Designing a nanobody against a Micrococcales N-acetyltransferase

The target, an N-acetyltransferase from Micrococcales (possibly one domain of it): MSEVLVNGEVPIVRDDAENNRYVIEAGSDRLGLIDYRLRGENIALIHTEVDKSKSVPGLARLLVTEALADARARGLGVLPYCPYVLHTIDRNREDFLDLVPEGRRAEFKLD

The starting nanobody: DVQLQASGGGSVQAGGSLRLSCVASQNISNFLFMGWYRQVPGSQRERVALIVGDTIFIAGSVEGRFTISRDNAKNSIYLQMNNLKPEDSAVYYCRALRRYSYWGQGTQVTVSS

The site includes the target's N-terminal strand and loop (S2 to I12), the loop around P57, a helix running through L62 to R72, and an acidic patch at E94, D95 and D98. The nanobody's CDR2 lies along the strand, while CDR1 and CDR3 face the helix and the patch. Numbering is sequential along each chain, with no antibody scheme applied.

All structures and effects on binding are computed, and none has been tested experimentally. Each trial mutates the working design, the best nanobody so far, and is compared with it.

1. What does L50->I/I56->T do in CDR2? Predicted binding is much weaker, and the pair is dropped. In the starting design, L50 rests against target V10 and L62, while I56 touches target E3 and forms backbone hydrogen bonds with S2 and V4. The model cannot place the variant reliably, so its contacts are unknown and neither mutation can be singled out.

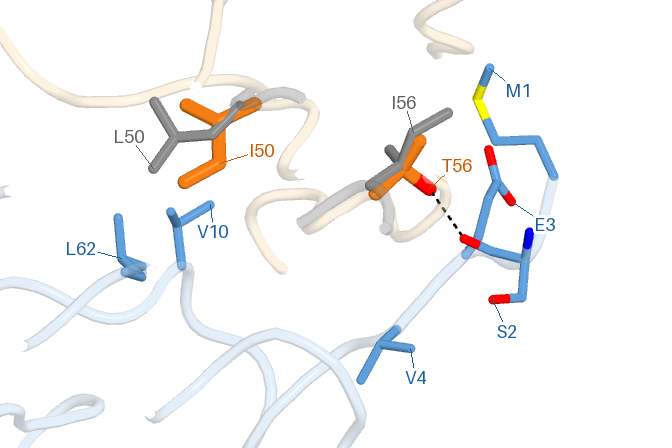
L50->I/I56->T near target S2, E3, V4, V10 and L62, with old side chains gray, new ones orange and target residues blue. Throughout, dashed lines are the polar contacts of just the one model drawn; some don't hold up in repeat predictions, and the text doesn't count them.

2. How does F33->R fare in CDR1? By the model, the variant is far less likely to bind, and F33 stays. Its ring lies against target L62 and E66. Arginine could in principle pair with the glutamate, but no dependable complex emerges. A charged side chain may be a poor substitute for a ring covering the leucine.

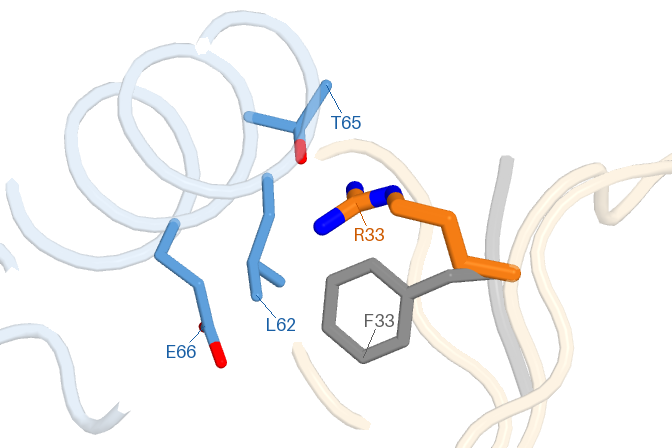
F33->R, laid onto the earlier design's pose, beside target L62, T65 and E66.

3. What follows from R99->K in CDR3? It is predicted to weaken binding and is set aside. Both residues form a salt bridge with target D98 and a backbone hydrogen bond to R72, whose like charge sits nearby. Lysine even adds packing against target R72 and D95, so the contacts do not explain the decline.

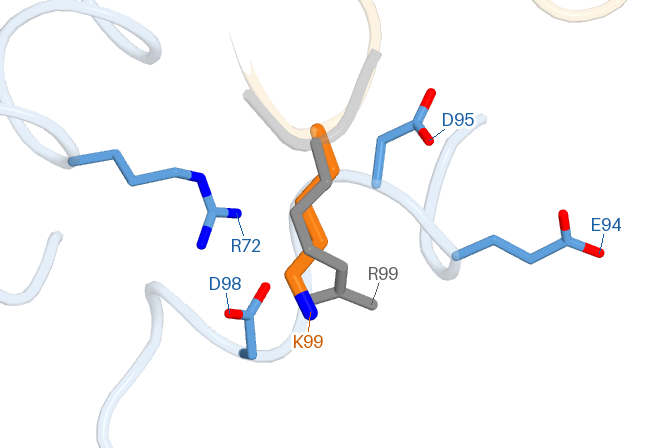
R99->K among target R72, E94, D95 and D98.

4. What about D54->P/R95->V, in CDR2 and CDR3? Predicted binding is about the same, so the working design stands. At position 54, the backbone hydrogen bond moves from target S2 to V4, and the proline meets target P57. V95 gives up arginine's salt bridge with target E66 and finds no lasting partner. Elsewhere, nanobody I56 gains a backbone bond with target V6, while L50 leaves target L62. Gains and losses may cancel here.

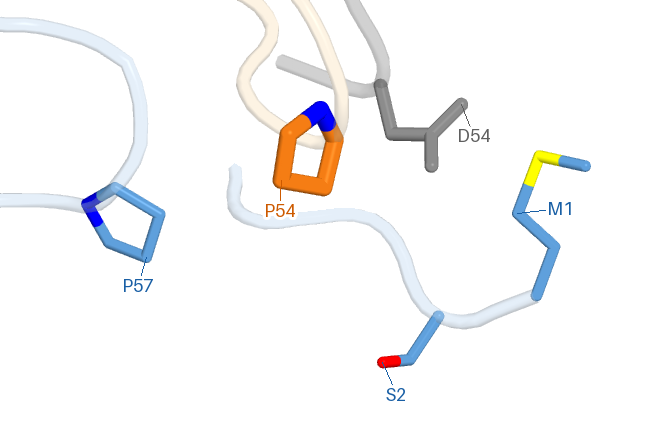
D54->P near target M1, S2 and P57.

5. How does Y100->D affect the end of CDR3? The model makes this variant less likely to bind, and it is discarded. Tyrosine packs against target R72, whereas aspartate hardly reaches it and forms no salt bridge. A broad ring seems to serve this arginine better than a short side chain of opposite charge.

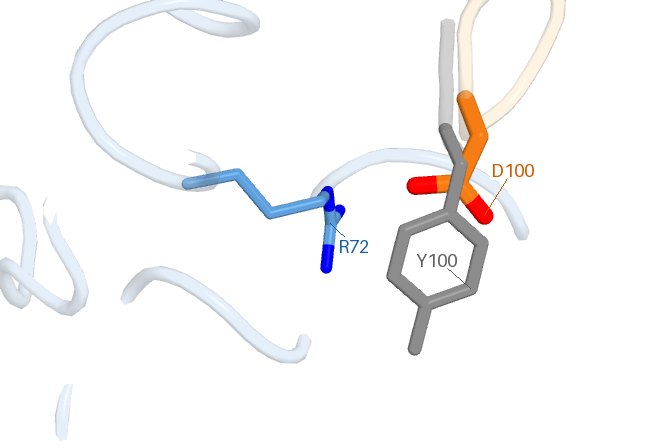
Y100->D beside target R72.

6. What comes of T55->V in CDR2? Predicted binding is weaker, so threonine remains. T55 sits against target V4 and P57 and hydrogen bonds to the P57 backbone. Valine has nearly the same shape but no hydroxyl, which suggests that the polar group helps. The variant's placement is too uncertain to confirm this.

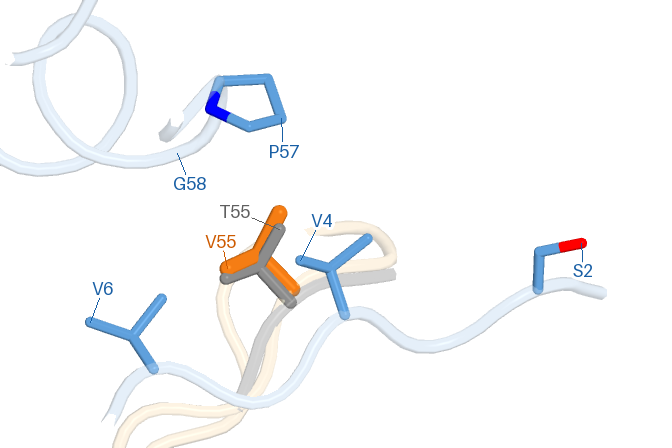
T55->V near target S2, V4, V6, P57 and G58.

7. What is the effect of I56->M/R98->K, in CDR2 and CDR3? The pair is predicted to strengthen binding and enters the working design. M56 keeps the contact with target E3 and adds L5, and its backbone bonds shift from target S2 and V4 to V4 and V6. Nanobody D54 likewise switches from target S2 to V4, and F57 gains target V10. K98 retains the salt bridges to target E94 and D95, with less packing on D95. The adjusted strand pairing could account for the gain, but neither mutation is tested alone.

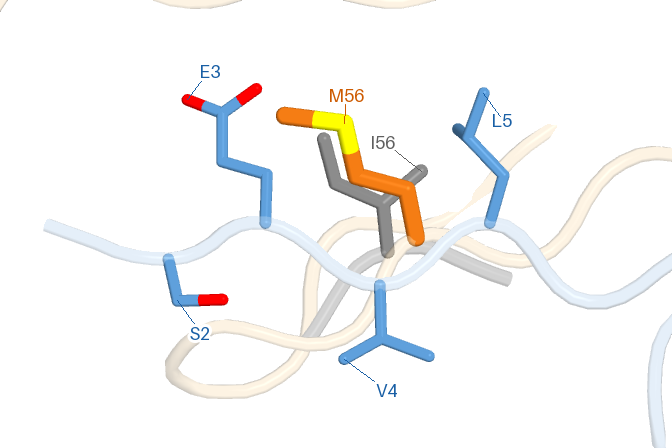
I56->M alongside target S2, E3, V4 and L5.

8. How does the design respond to L32->F in CDR1? It is more likely to bind, by the model, and F32 is carried forward. Leucine touches target T65 and F96 and makes a backbone hydrogen bond to R61, while phenylalanine lies against R61 and L62. Nanobody I58 also gains packing on target L5 and a backbone bond with V6, although F33 and R47 lose contact with target E66. The larger ring may seat the nanobody better on the helix and, indirectly, the strand.

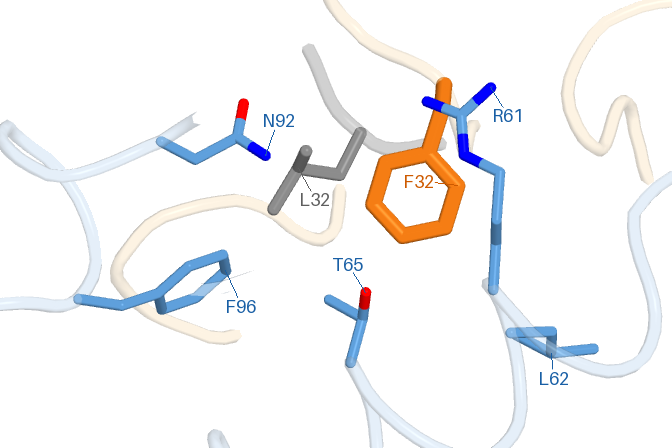
L32->F near target R61, L62, T65, N92 and F96.

9. Where does I58->L/R99->G, in CDR2 and CDR3, lead? Predicted binding is far weaker, and neither mutation is kept. L58 preserves the backbone bonds with target V6 and G8 but no longer packs against L5. G99 holds its backbone bond to target R72 but loses the D98 salt bridge and the packing on R72 and D95. Nanobody Y100 gains a hydrogen bond to target R72, apparently too little to compensate. Either mutation, or both, could be responsible.

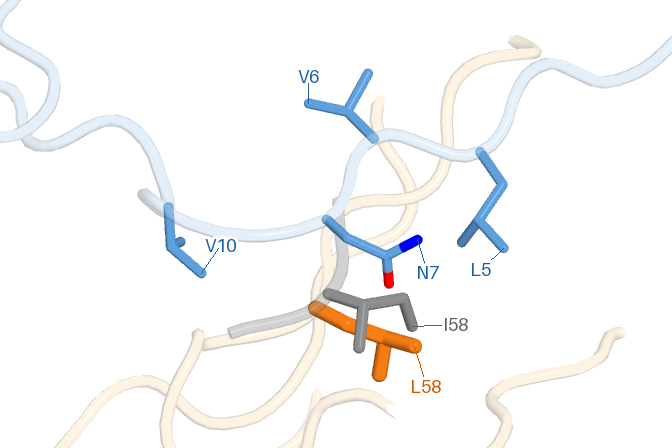
I58->L near target L5, V6, N7 and V10.

10. What happens with M56->L in CDR2? The model sees essentially no change in binding, and M56 stays. Leucine makes the same backbone bonds with target V4 and V6 and adds a contact with E3. The position appears to work mainly through its backbone, which either side chain can support.

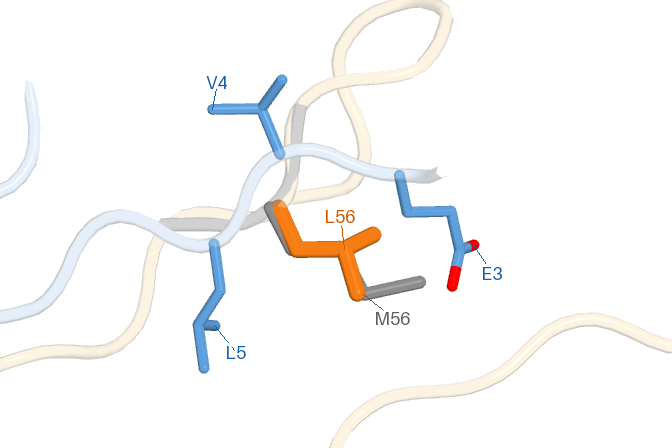
M56->L beside target E3, V4 and L5.

11. And F57->L, the next residue along? This mutation is predicted to weaken binding and is dropped. Phenylalanine nestles among target V6, V10, P11, V56 and L59, whereas leucine reaches only V4 and P11. Nanobody D54 and M56 also lose their backbone bonds with target V4 and V6, respectively, and M56 picks up S2. The ring probably fills a hydrophobic pocket and thereby steadies the strand pairing.

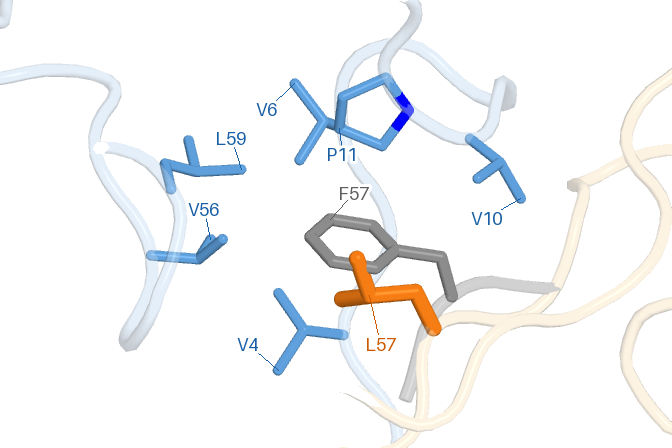
F57->L among target V4, V6, V10, P11, V56 and L59.

12. What does I58->V do in CDR2? The variant is less likely to bind in the model, so I58 is retained. Valine still touches target L5, but the backbone bonds with V6 and G8 disappear, and nanobody L50 gains target P11. Isoleucine's extra carbon may help hold the backbone in position for pairing.

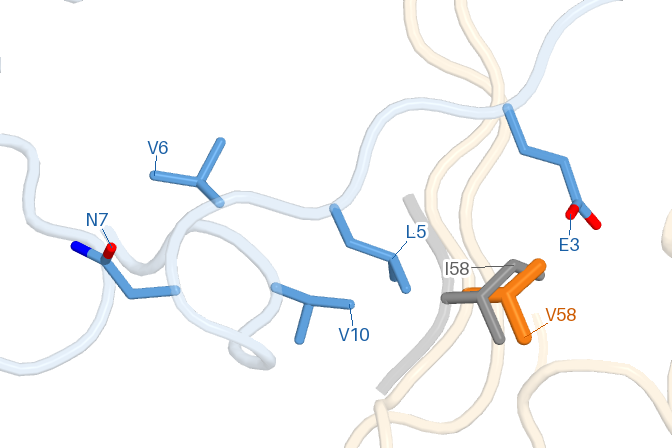
I58->V near target E3, L5, V6, N7 and V10.

13. How do the neighboring CDR2 mutations F57->M/I58->F fare? Together they are predicted to weaken binding greatly, and both are discarded. Of the pocket residues that F57 touches, M57 keeps only target P11. F58 merely grazes the target's strand and loop, without isoleucine's L5 packing or backbone bonds. Nanobody D54 and M56 lose backbone bonds too. This fits the single mutations at both positions, though the loss cannot be divided between them.

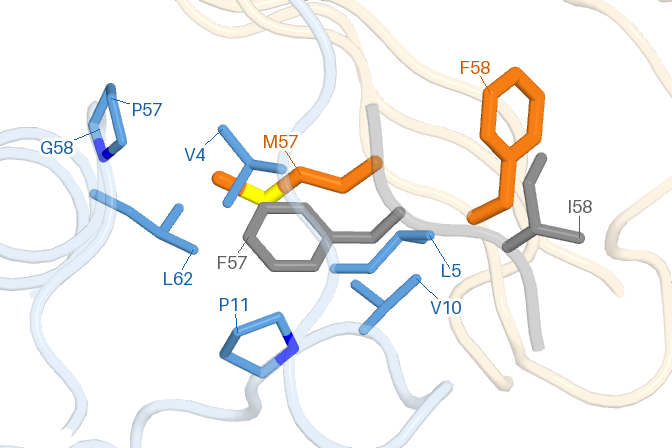
F57->M/I58->F near target V4, L5, V10, P11, P57, G58 and L62.

14. What results from A59->V at the end of CDR2? Predicted binding is much weaker, and alanine stays. Both residues only brush target G8 and V10, and nanobody R47 even regains a salt bridge with target E66. The contacts leave the drop unexplained, although a branched side chain might disturb the nanobody's own backbone here.

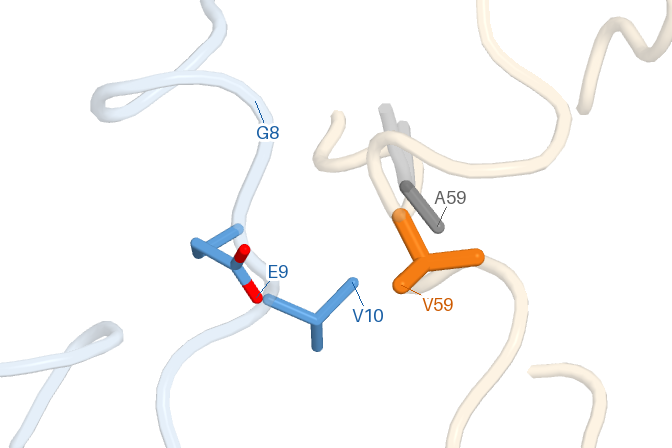
A59->V beside target G8, E9 and V10.

15. What does T55->A do in CDR2? By the model, the variant is less likely to bind, and it is not kept. Alanine loses the hydrogen bond to the target P57 backbone and scarcely touches V4. Nanobody I58 also loses its packing on target L5 and its backbone bond with G8. Since valine fares poorly too, threonine's hydroxyl may be what matters.

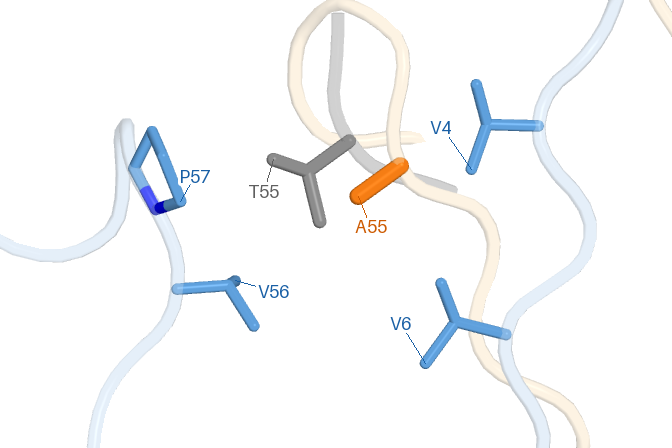
T55->A near target V4, V6, V56 and P57.

16. How does L97->R play out in CDR3? Predicted binding is practically unchanged, and L97 remains. Leucine's packing against target T65 and E66 gives way to a salt bridge with E66. Nanobody F32 gains contacts with target N92, D95 and F96, while R99 loses its backbone bond to target R72. The exchange appears roughly even.

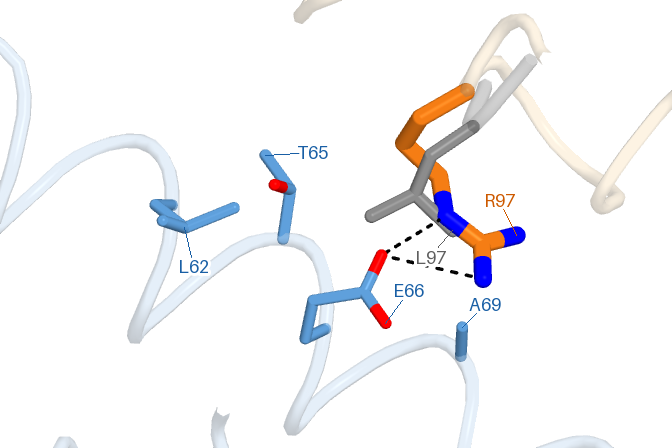
L97->R beside target L62, T65, E66 and A69.

17. What is the effect of V52->L in CDR2? It is predicted to strengthen binding and joins the working design. Both residues pack against target G58 and L62, and the longer leucine may fill that space more fully. Nanobody F32 gains target N92, D95 and F96, but it does so in trial 16 without a net benefit. Meanwhile, T55 loses target V4 and its hydrogen bond to P57, and F57 loses target L59. The contacts alone do not settle why the design improves.

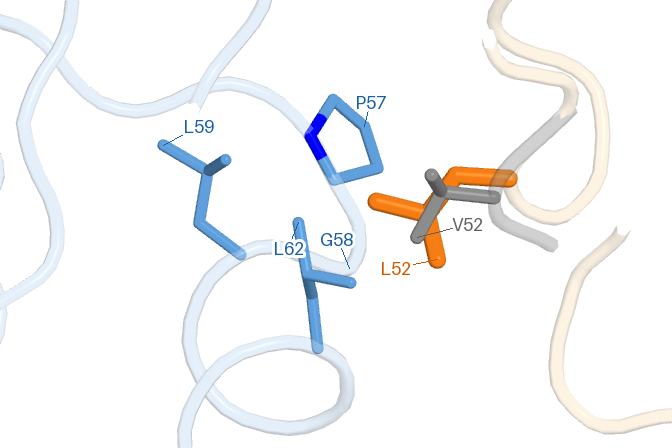
V52->L near target P57, G58, L59 and L62.

The best design overall carries L32->F/V52->L/I56->M/R98->K. By the model, it is far more likely to bind than the starting nanobody, and its interface is predicted with confidence.

The final sequence: DVQLQASGGGSVQAGGSLRLSCVASQNISNFFFMGWYRQVPGSQRERVALILGDTMFIAGSVEGRFTISRDNAKNSIYLQMNNLKPEDSAVYYCRALKRYSYWGQGTQVTVSS

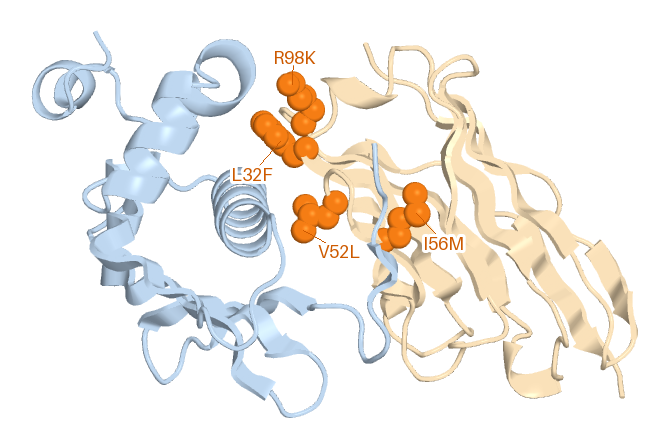
The whole final complex, with the target pale blue, the nanobody pale orange and the side chains that differ from the start shown as orange spheres.

What does this target want from a binder? The predictions favor a CDR2 that pairs with the target's strand at V4 and V6 through the backbone of nanobody positions 54 and 56, with methionine or leucine at 56. Beside these, they favor F57 in the hydrophobic pocket formed by target V6, V10, P11 and V56. T55, I58 and A59 are best kept, although the final model shows neither T55's hydrogen bond nor a steady contact for I58, so their roles may be partly structural.

Along the target's helix, the predictions favor large nonpolar side chains: nanobody F32 against target R61, T65 and nearby F96, F33 against L62 and E66, and L52 against G58 and L62. Position 97 accepts leucine or arginine. In the rest of CDR3, the favored design offers K98 to target D95, R99 to target D98 and the ring of Y100 to target R72.

The modeled outcomes argue against replacing the rings at nanobody positions 33 and 100 with charged residues, shrinking F57 or I58, removing the hydroxyl at 55 or putting valine at 59. Even a conservative swap needs checking, since lysine in place of R99 is predicted to weaken binding.